Mutating a nanobody against the molybdopterin synthase catalytic subunit

The target is the molybdopterin synthase catalytic subunit from Pseudomonadota.

Target sequence: MPGKIHVSVTTKPIDITAAHDFVADPAHGAFNSFIGAVRRTNLGKDVVGVSYDVFEPLAEKVLLKLCEKVRDSYGGKINIYLAHYKGRLDVGGISVAIAVSTPHRAESFEACRTLIEELKHSAPIWKQEHYADGDSEWVQGHALCQHGQGDDHKSHIHA

Starting nanobody, numbered sequentially along the chain: QVQLVESGGGSVQAGGSLRLSCAASGSISSFLYMGWYRQAPGKQRELVAAILDDGETFYADFVKGRFTISRDNAKNTVYLQMNSLKPEDTAVYYCKAYLTLSRDKGIFGDYWGQGTQVTVSS

Co-folded model of the target and the binder:
């Protein structure tokens, strides 16, 4: 039987305990998670908050399909919980939680890393930094700046 | 690698129509979704429409039934039919594809086209 998947975009604080409880499975001896939180600094500036804008209907469906593809690549032997926040967060606020469980530890590290990296590329999620001295532009929070994108390359270059 | 080629942009009077095309080429195993985003000068890039691998479609609220996204599965091509165009629709339109690259791995790719200009004059 294929493992369980939960995906949500939420305006409420992300419940890390619920994520770990969801993926628990007697057949799975390894857990791994990634928790993304708002940092106090970005690009050398003092951050007071971050806002996330998410097109929830598409984002939830895309993230579910991502999780299903990852689950298939492990023969269904993985439970996955993925939640992303929509709205404003203060420093330390949790923007994303990913939890996985797998029979053995190598798969749990691999899958958790894959999910966070691909979340960055897949879903229509935008962020705006709130600096002490003013707000940044809205940027796609998961766009790559490095290769193969024409006008996107210019808009995504950063240090 | 994978390339996205947009076509169909141009200039049109308000109330007119345009049809955008985006063809994906390269080594593609399957896709999760393709879609259209737009960016007007001085504004943020925003979602216009998307179509999933199962055919489900999504539209931004500002579309209000004026645009239709469709897909030719055999050609890995998506279309955006834009009717009743308004000056506010003036922007560069970008195709996006999120897809799988490997037959036997969970390897994914995120690709953007170079954009096609749409200009709607009053």
């Amino acid at each position: 039987m294929p493992g369980k998947i939960h995906v949500s975009v939420t305006t409420k604080p992300i419940d890390i305990t619920a994520a770990h409880d969801f993926v628990a499975d007697p057949a799975h001896g390894a857990f791994n998670s990634f928790i993304g939180a708002v940092r106090r600094t970005n690009l050398g500036k003092d951050v007071v908050g971050v806002s996330y804008d998410v097109f929830e209907p598409l984002a939830e469906k895309v993230l579910l399909k991502l999780c299903e593809k990852v689950r298939d690549s492990y023969g269904g032997k993985i439970n996955i919980y993925l939640a992303h926040y929509k709205g404003r967060l203060d420093v330390g606020g949790i923007s994303v939680a990913i939890a996985v469980s797998t029979p053995h530890r190598a798969e749990s590290f691999e899958a958790c890393r894959t999910l966070i990296e691909e979340l960055k590329h897949s879903a229509p999620i935008w962020k705006q930094e709130h600096y002490a001295d003013g707000d940044s532009e809205w940027v796609q929070g998961h766009a790559l700046c490095q290769h193969g994108q024409g006008d996107d390359h210019k808009s995504h270059i950063h240090a | 690698q994978v390339q996205l080629v947009e076509s169909g942009g141009g200039s049109v009077q308000a109330g007119g129509s345009l049809r955008l095309s985006c063809a994906a080429s390269g080594s593609i195993s399957s896709f999760l979704y393709m879609g259209w985003y737009r960016q007007a000068p001085g504004k943020q890039r925003e979602l216009v429409a998307a179509i999933l691998d199962d055919g489900e479609t999504f539209y931004a609220d500002f579309v209000k039934g004026r645009f239709t996204i469709s897909r030719d599965n055999a050609k890995n091509t998506v279309y955006l039919q834009m009717n009743s165009l308004k000056p506010e629709d003036t922007a560069v339109y970008y195709c996006k594809a999120y897809l799988t690259l490997s037959r036997d791995k969970g390897i994914f790719g995120d690709y953007w086209g170079q954009g096609t200009q749409v200009t709607v004059s009053s």

All structures here, and all verdicts on whether a mutation strengthens, weakens or preserves binding, are computed rather than measured.

1. Q: Binder L32 in CDR1 rests against target K65, L66 and K69, and binder F58 in CDR2 against target F55, P57, L58 and K61. What do L32Y and F58W do together? A: They are predicted to be very damaging, and the starting design stays. No reliable pose emerges. The larger rings may crowd the interface, but neither can be blamed individually.

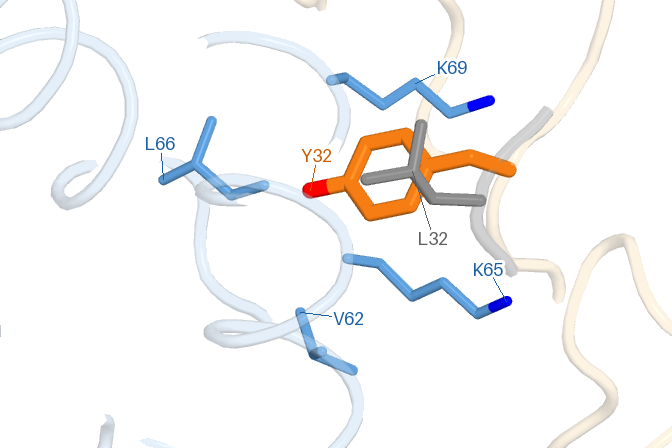
L32Y is shown with the old side chain in gray, the new one in orange, and target V62, K65, L66 and K69 in blue. Throughout, dashed lines are the polar contacts of just the one model drawn; the text counts only contacts that most of the models share.

2. Q: What about L32W, at the same spot by target K65, L66 and K69, with A50I in CDR2, where alanine touches target L58? A: A large loss is predicted, so both are dropped. The binder cannot be placed with confidence. Both mutations add bulk, possibly more than fits against this target helix.

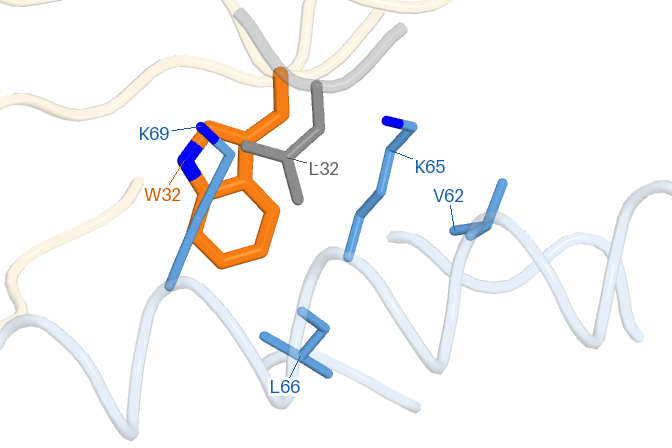
L32W is shown beside target V62, K65, L66 and K69.

3. Q: Binder D110 in CDR3 lies against target H121. How does D110G fare? A: It is expected to hurt and is not kept. Glycine makes no steady contact, and the pose shifts. Binder L32 leaves target L66, binder T100 leaves target K69, and binder Q44 loses its hydrogen bond to the backbone of target W138. Removing the side chain may deprive the loop of support.

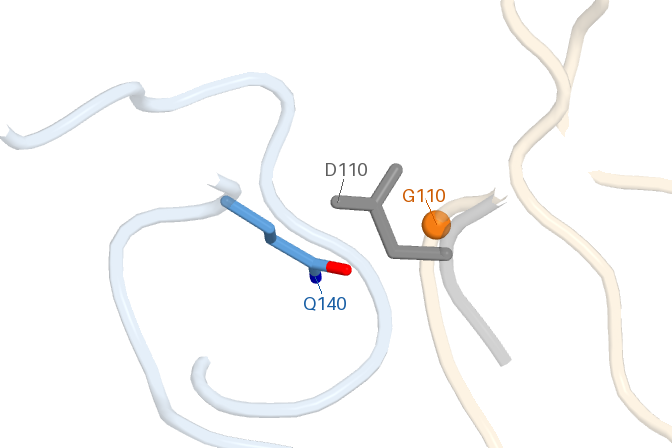
D110G is shown with target Q140, the old binder laid onto the new pose.

4. Q: In CDR3, binder G106 only grazes target S73 and T114, while binder D110 meets target H121. What follows from G106S with D110N? A: The pair is predicted to be advantageous and gives the best design so far. In a shifted pose, the serine touches target V70 and hydrogen-bonds to S73, while the asparagine still meets H121. The added contacts may help, as may removing a negative charge near target E118, but the contributions cannot be separated.

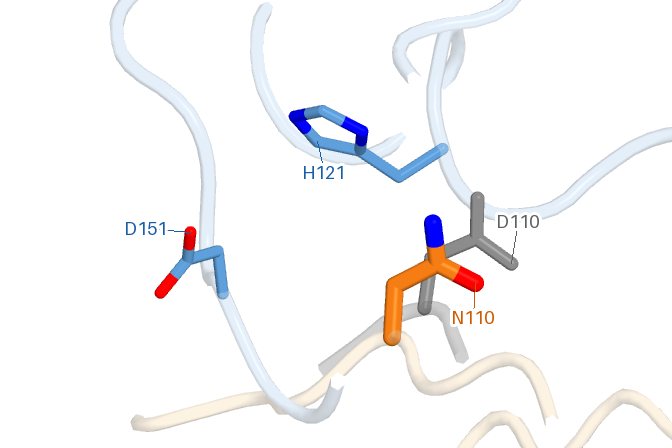
D110N is shown with target H121 and D151.

5. Q: Binder Y98 in CDR3 hydrogen-bonds to target E118 and lies against E118, H121 and S122. What happens when Y98F removes its hydroxyl? A: The result is a predicted gain, and Y98F is carried forward. The pose adjusts, bringing the ring against target V62, L66 and S122. A nonpolar ring probably suits this hydrophobic patch, enough to offset the loss of its own hydrogen bond and of the one from binder S30 to target K69.

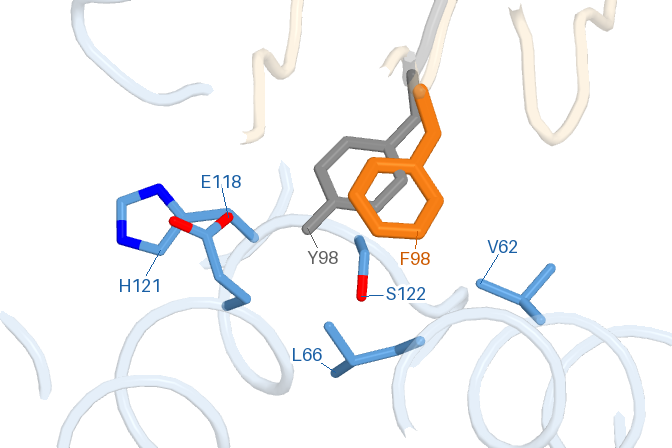
Y98F is shown among target V62, L66, E118, H121 and S122.

6. Q: Binder Y33 in CDR1 touches target L58 and V62 and hydrogen-bonds to the backbone of S122. What does Y33R do? A: It is expected to hurt badly, so tyrosine stays. The modelling finds no dependable placement. Arginine can donate hydrogen bonds, but its charge is probably a poor match for the nonpolar surface that the ring covers.

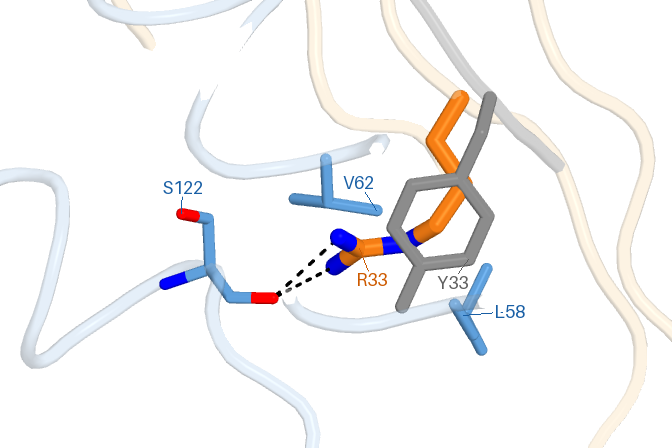
Y33R is shown with target L58, V62 and S122.

7. Q: In CDR2, binder A50 touches target L58, and binder L52 lies along target K61 and K65. How do A50P and L52I fare? A: They bring a large predicted loss and are set aside. Proline still meets target L58, and isoleucine meets L58 and K61, but the pose shifts and binder L47 loses its own contact with that leucine. Proline or the beta-branched isoleucine may distort the local packing.

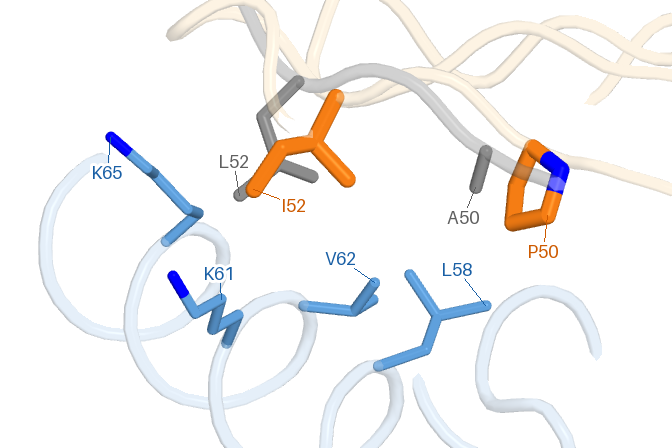
L52I and A50P are shown with target L58, K61, V62 and K65.

8. Q: Binder F58 covers target F55, P57, L58 and K61, and binder K96 in CDR3 hydrogen-bonds to the backbone of target H121. What comes of F58I with K96S? A: The pair is predicted to be highly damaging and is discarded. Isoleucine keeps the same partners, but serine has no lasting contact, and in the altered pose binder F108 leaves target V70. Serine is probably too short for lysine's hydrogen bond, though losing the aromatic ring may also matter.

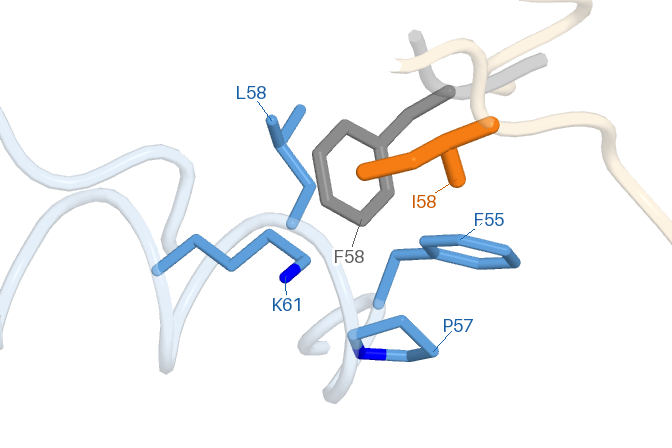
F58I is shown against target F55, P57, L58 and K61.

9. Q: Binder T100 in CDR3 rests against target K69. What is the effect of T100D? A: It is predicted to be tolerated, with essentially no change, so the best design so far keeps threonine. Aspartate forms a salt bridge with target K69 as the pose shifts. The cost of drawing water away from the charges may cancel their attraction.

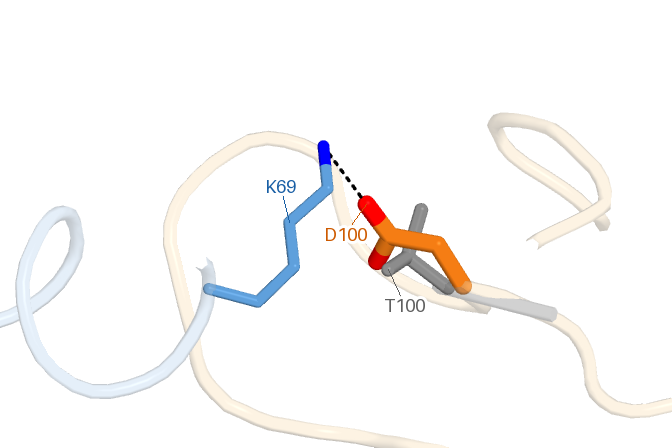
T100D is shown beside target K69.

10. Q: Binder L32 now touches target K69, and binder S106 hydrogen-bonds to target S73. What do L32I and S106A do? A: Together they are expected to help, and both join the best design so far. Isoleucine lies against target K65, alanine meets target V70, and binder D54 regains a salt bridge with K65. The serine's hydrogen bond appears dispensable. Better nonpolar packing may explain the gain, though neither mutation is tested alone.

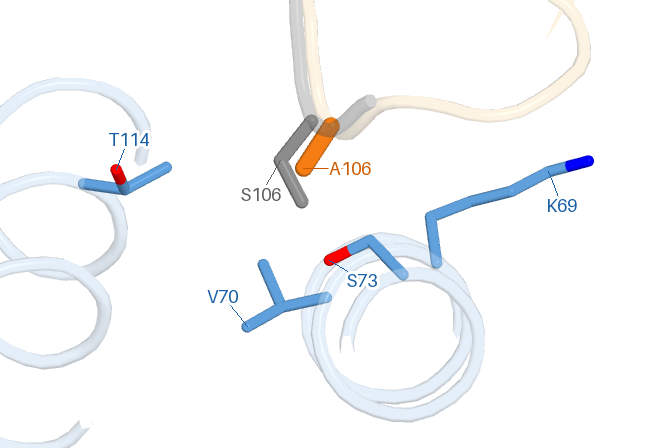
S106A is shown with target K69, V70, S73 and T114.

11. Q: Binder E56 in CDR2 forms a salt bridge with target K61, and binder F108 in CDR3 nestles among target L66, K69, V70, T114 and E118. What about E56M with F108K? A: A large loss is predicted, and neither is kept. No trustworthy pose is found. Methionine cannot form the salt bridge, and lysine would put a charge in a partly hydrophobic site, so either could be responsible.

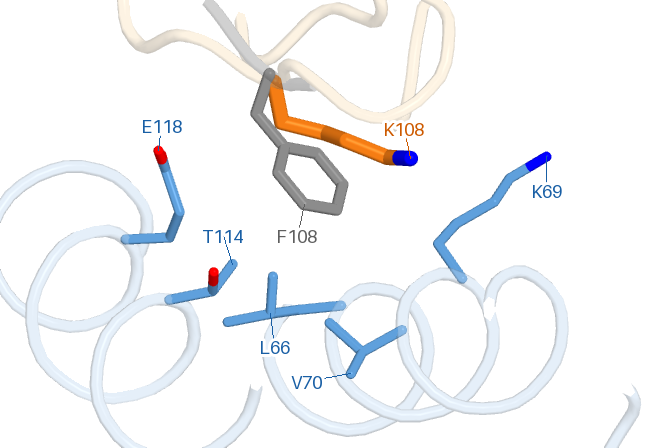
F108K is shown with target L66, K69, V70, T114 and E118, the variant laid onto the earlier design's pose.

12. Q: Binder I32 and D53 both touch target K65, with D53 in CDR2 also forming a salt bridge to it. How do I32E and D53Y fare? A: They are predicted to be severely damaging and are dropped. The placement is too uncertain to assign contacts. Glutamate apparently cannot make up for the removed aspartate, and it may also pack less well than isoleucine.

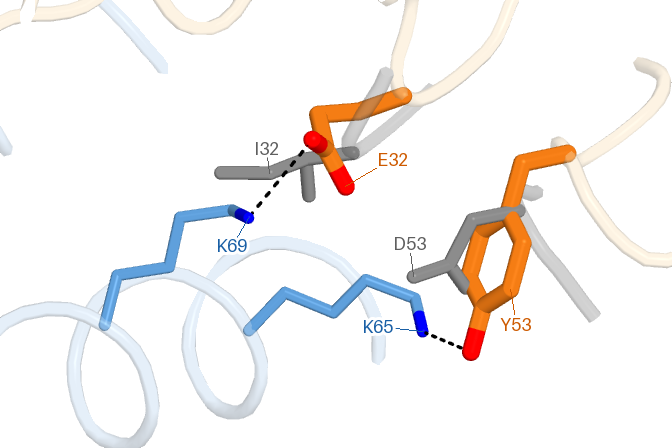
I32E and D53Y are shown with target K65 and K69.

13. Q: Binder L52 lies along target K61 and K65, and binder A106 touches target V70. What follows from L52Q with A106H? A: The pair is expected to hurt greatly, leaving the best design so far unchanged. No convincing complex results. Glutamine may suit the lysines' hydrocarbon stems less well than leucine, or histidine may be too large beside target V70.

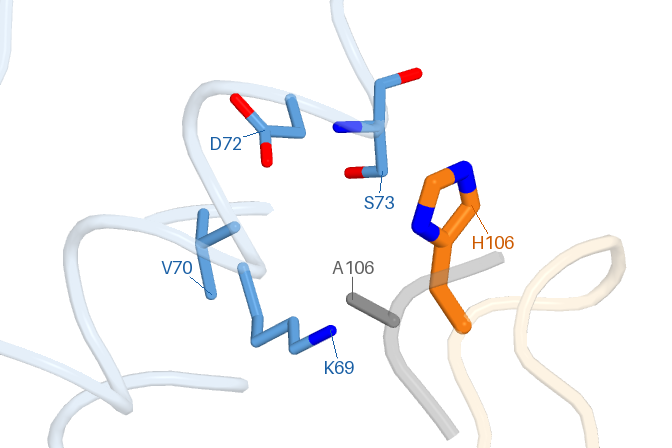
A106H is shown with target K69, V70, D72 and S73, the variant laid onto the earlier design's pose.

14. Q: Binder F58 covers target F55, P57, L58 and K61, while binder F108 meets target L66, K69, V70, T114 and E118. What do F58L and F108I do? A: They give a large predicted loss, so both rings stay. Leucine reaches only target P57 and L58. In a shifted pose, isoleucine touches target E118 and I157 and makes a backbone hydrogen bond with S155, near the target's C-terminus. These new contacts seem a poor substitute for broad aromatic packing on the helices.

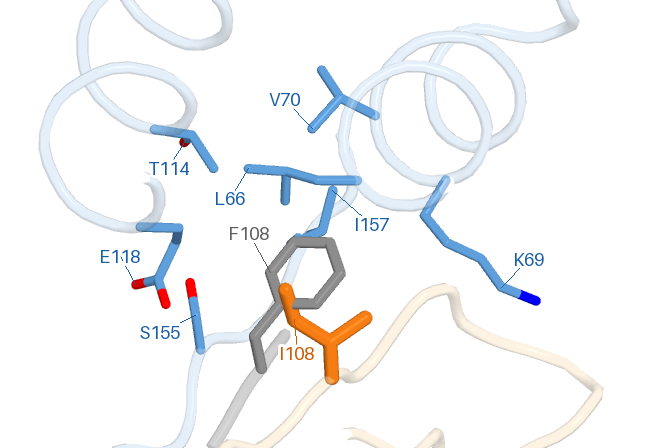
F108I is shown with target L66, K69, V70, T114, E118, S155 and I157.

15. Q: Binder I32 touches target K65, and binder F58 sits on target F55, P57, L58 and K61. What comes of I32S with F58W? A: The combination is predicted to be very damaging and is not adopted. Its pose is unreliable. Tryptophan also features in the first trial's loss, which hints that it fits poorly, but binder position 32 changes both times and could be the cause.

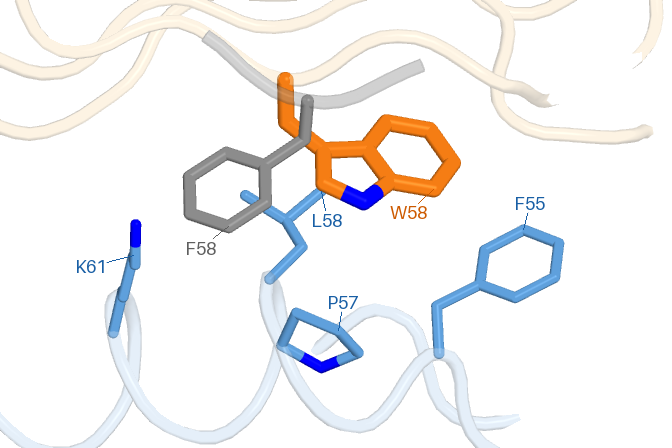
F58W is shown against target F55, P57, L58 and K61.

16. Q: Binder D104 in CDR3 just brushes target S73, while binder F108 lies among target L66, K69, V70, T114 and E118. How do D104M and F108N fare? A: They are expected to hurt severely and are set aside. Neither new residue holds a steady contact, the pose moves, and binder Y33 and K96 lose their hydrogen bonds to the target backbone. Losing the ring is the likelier cause, given its extensive packing, though this trial does not isolate it.

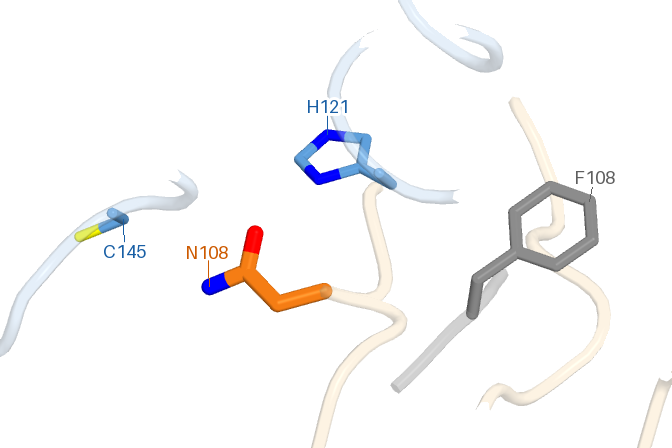
F108N is shown with target H121 and C145, the old binder laid onto the new pose.

The best design overall comes from trial 10 and carries L32I, Y98F, G106A and D110N. It shows a large predicted gain over the start, and its interface is modelled with confidence.

Final sequence: QVQLVESGGGSVQAGGSLRLSCAASGSISSFIYMGWYRQAPGKQRELVAAILDDGETFYADFVKGRFTISRDNAKNTVYLQMNSLKPEDTAVYYCKAFLTLSRDKAIFGNYWGQGTQVTVSS

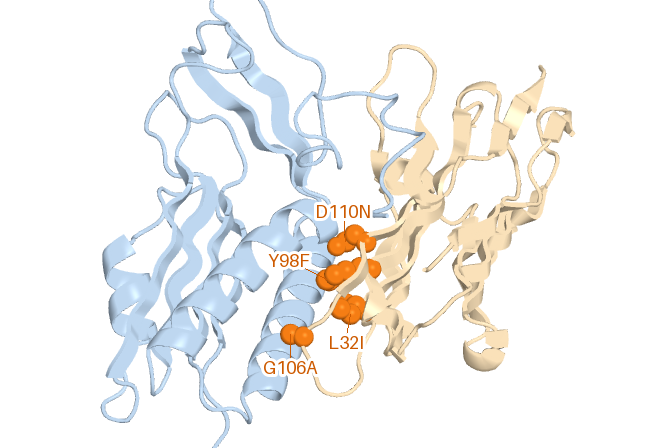
The whole final complex is shown with the target in pale blue, the binder in pale orange, and side chains that differ from the start as orange spheres.

The predictions favor a binder that lays aromatic rings on the target's helices. Binder F58 covers the patch around target F55 and L58, binder Y33 and F98 meet target V62 and its neighbors, and binder F108 sits by target L66 and V70. At binder position 98, phenylalanine is preferred to tyrosine. On evidence from paired mutations, the predictions also favor isoleucine at binder position 32, leucine at 52, small residues at 50 and 106, and asparagine at 110.

Around this core, the favored design keeps acidic binder D53, D54 and E56 facing target K65 and K61, and binder Y33 and K96 hydrogen-bonded to the target backbone. An extra salt bridge from binder position 100 brings no predicted benefit. The clearest things to avoid in the binder are arginine at 33 and glycine at 110. Paired mutations also argue against replacing F58 or F108, shortening K96, removing the acids at 53 and 56, and placing aromatic or polar side chains at 32.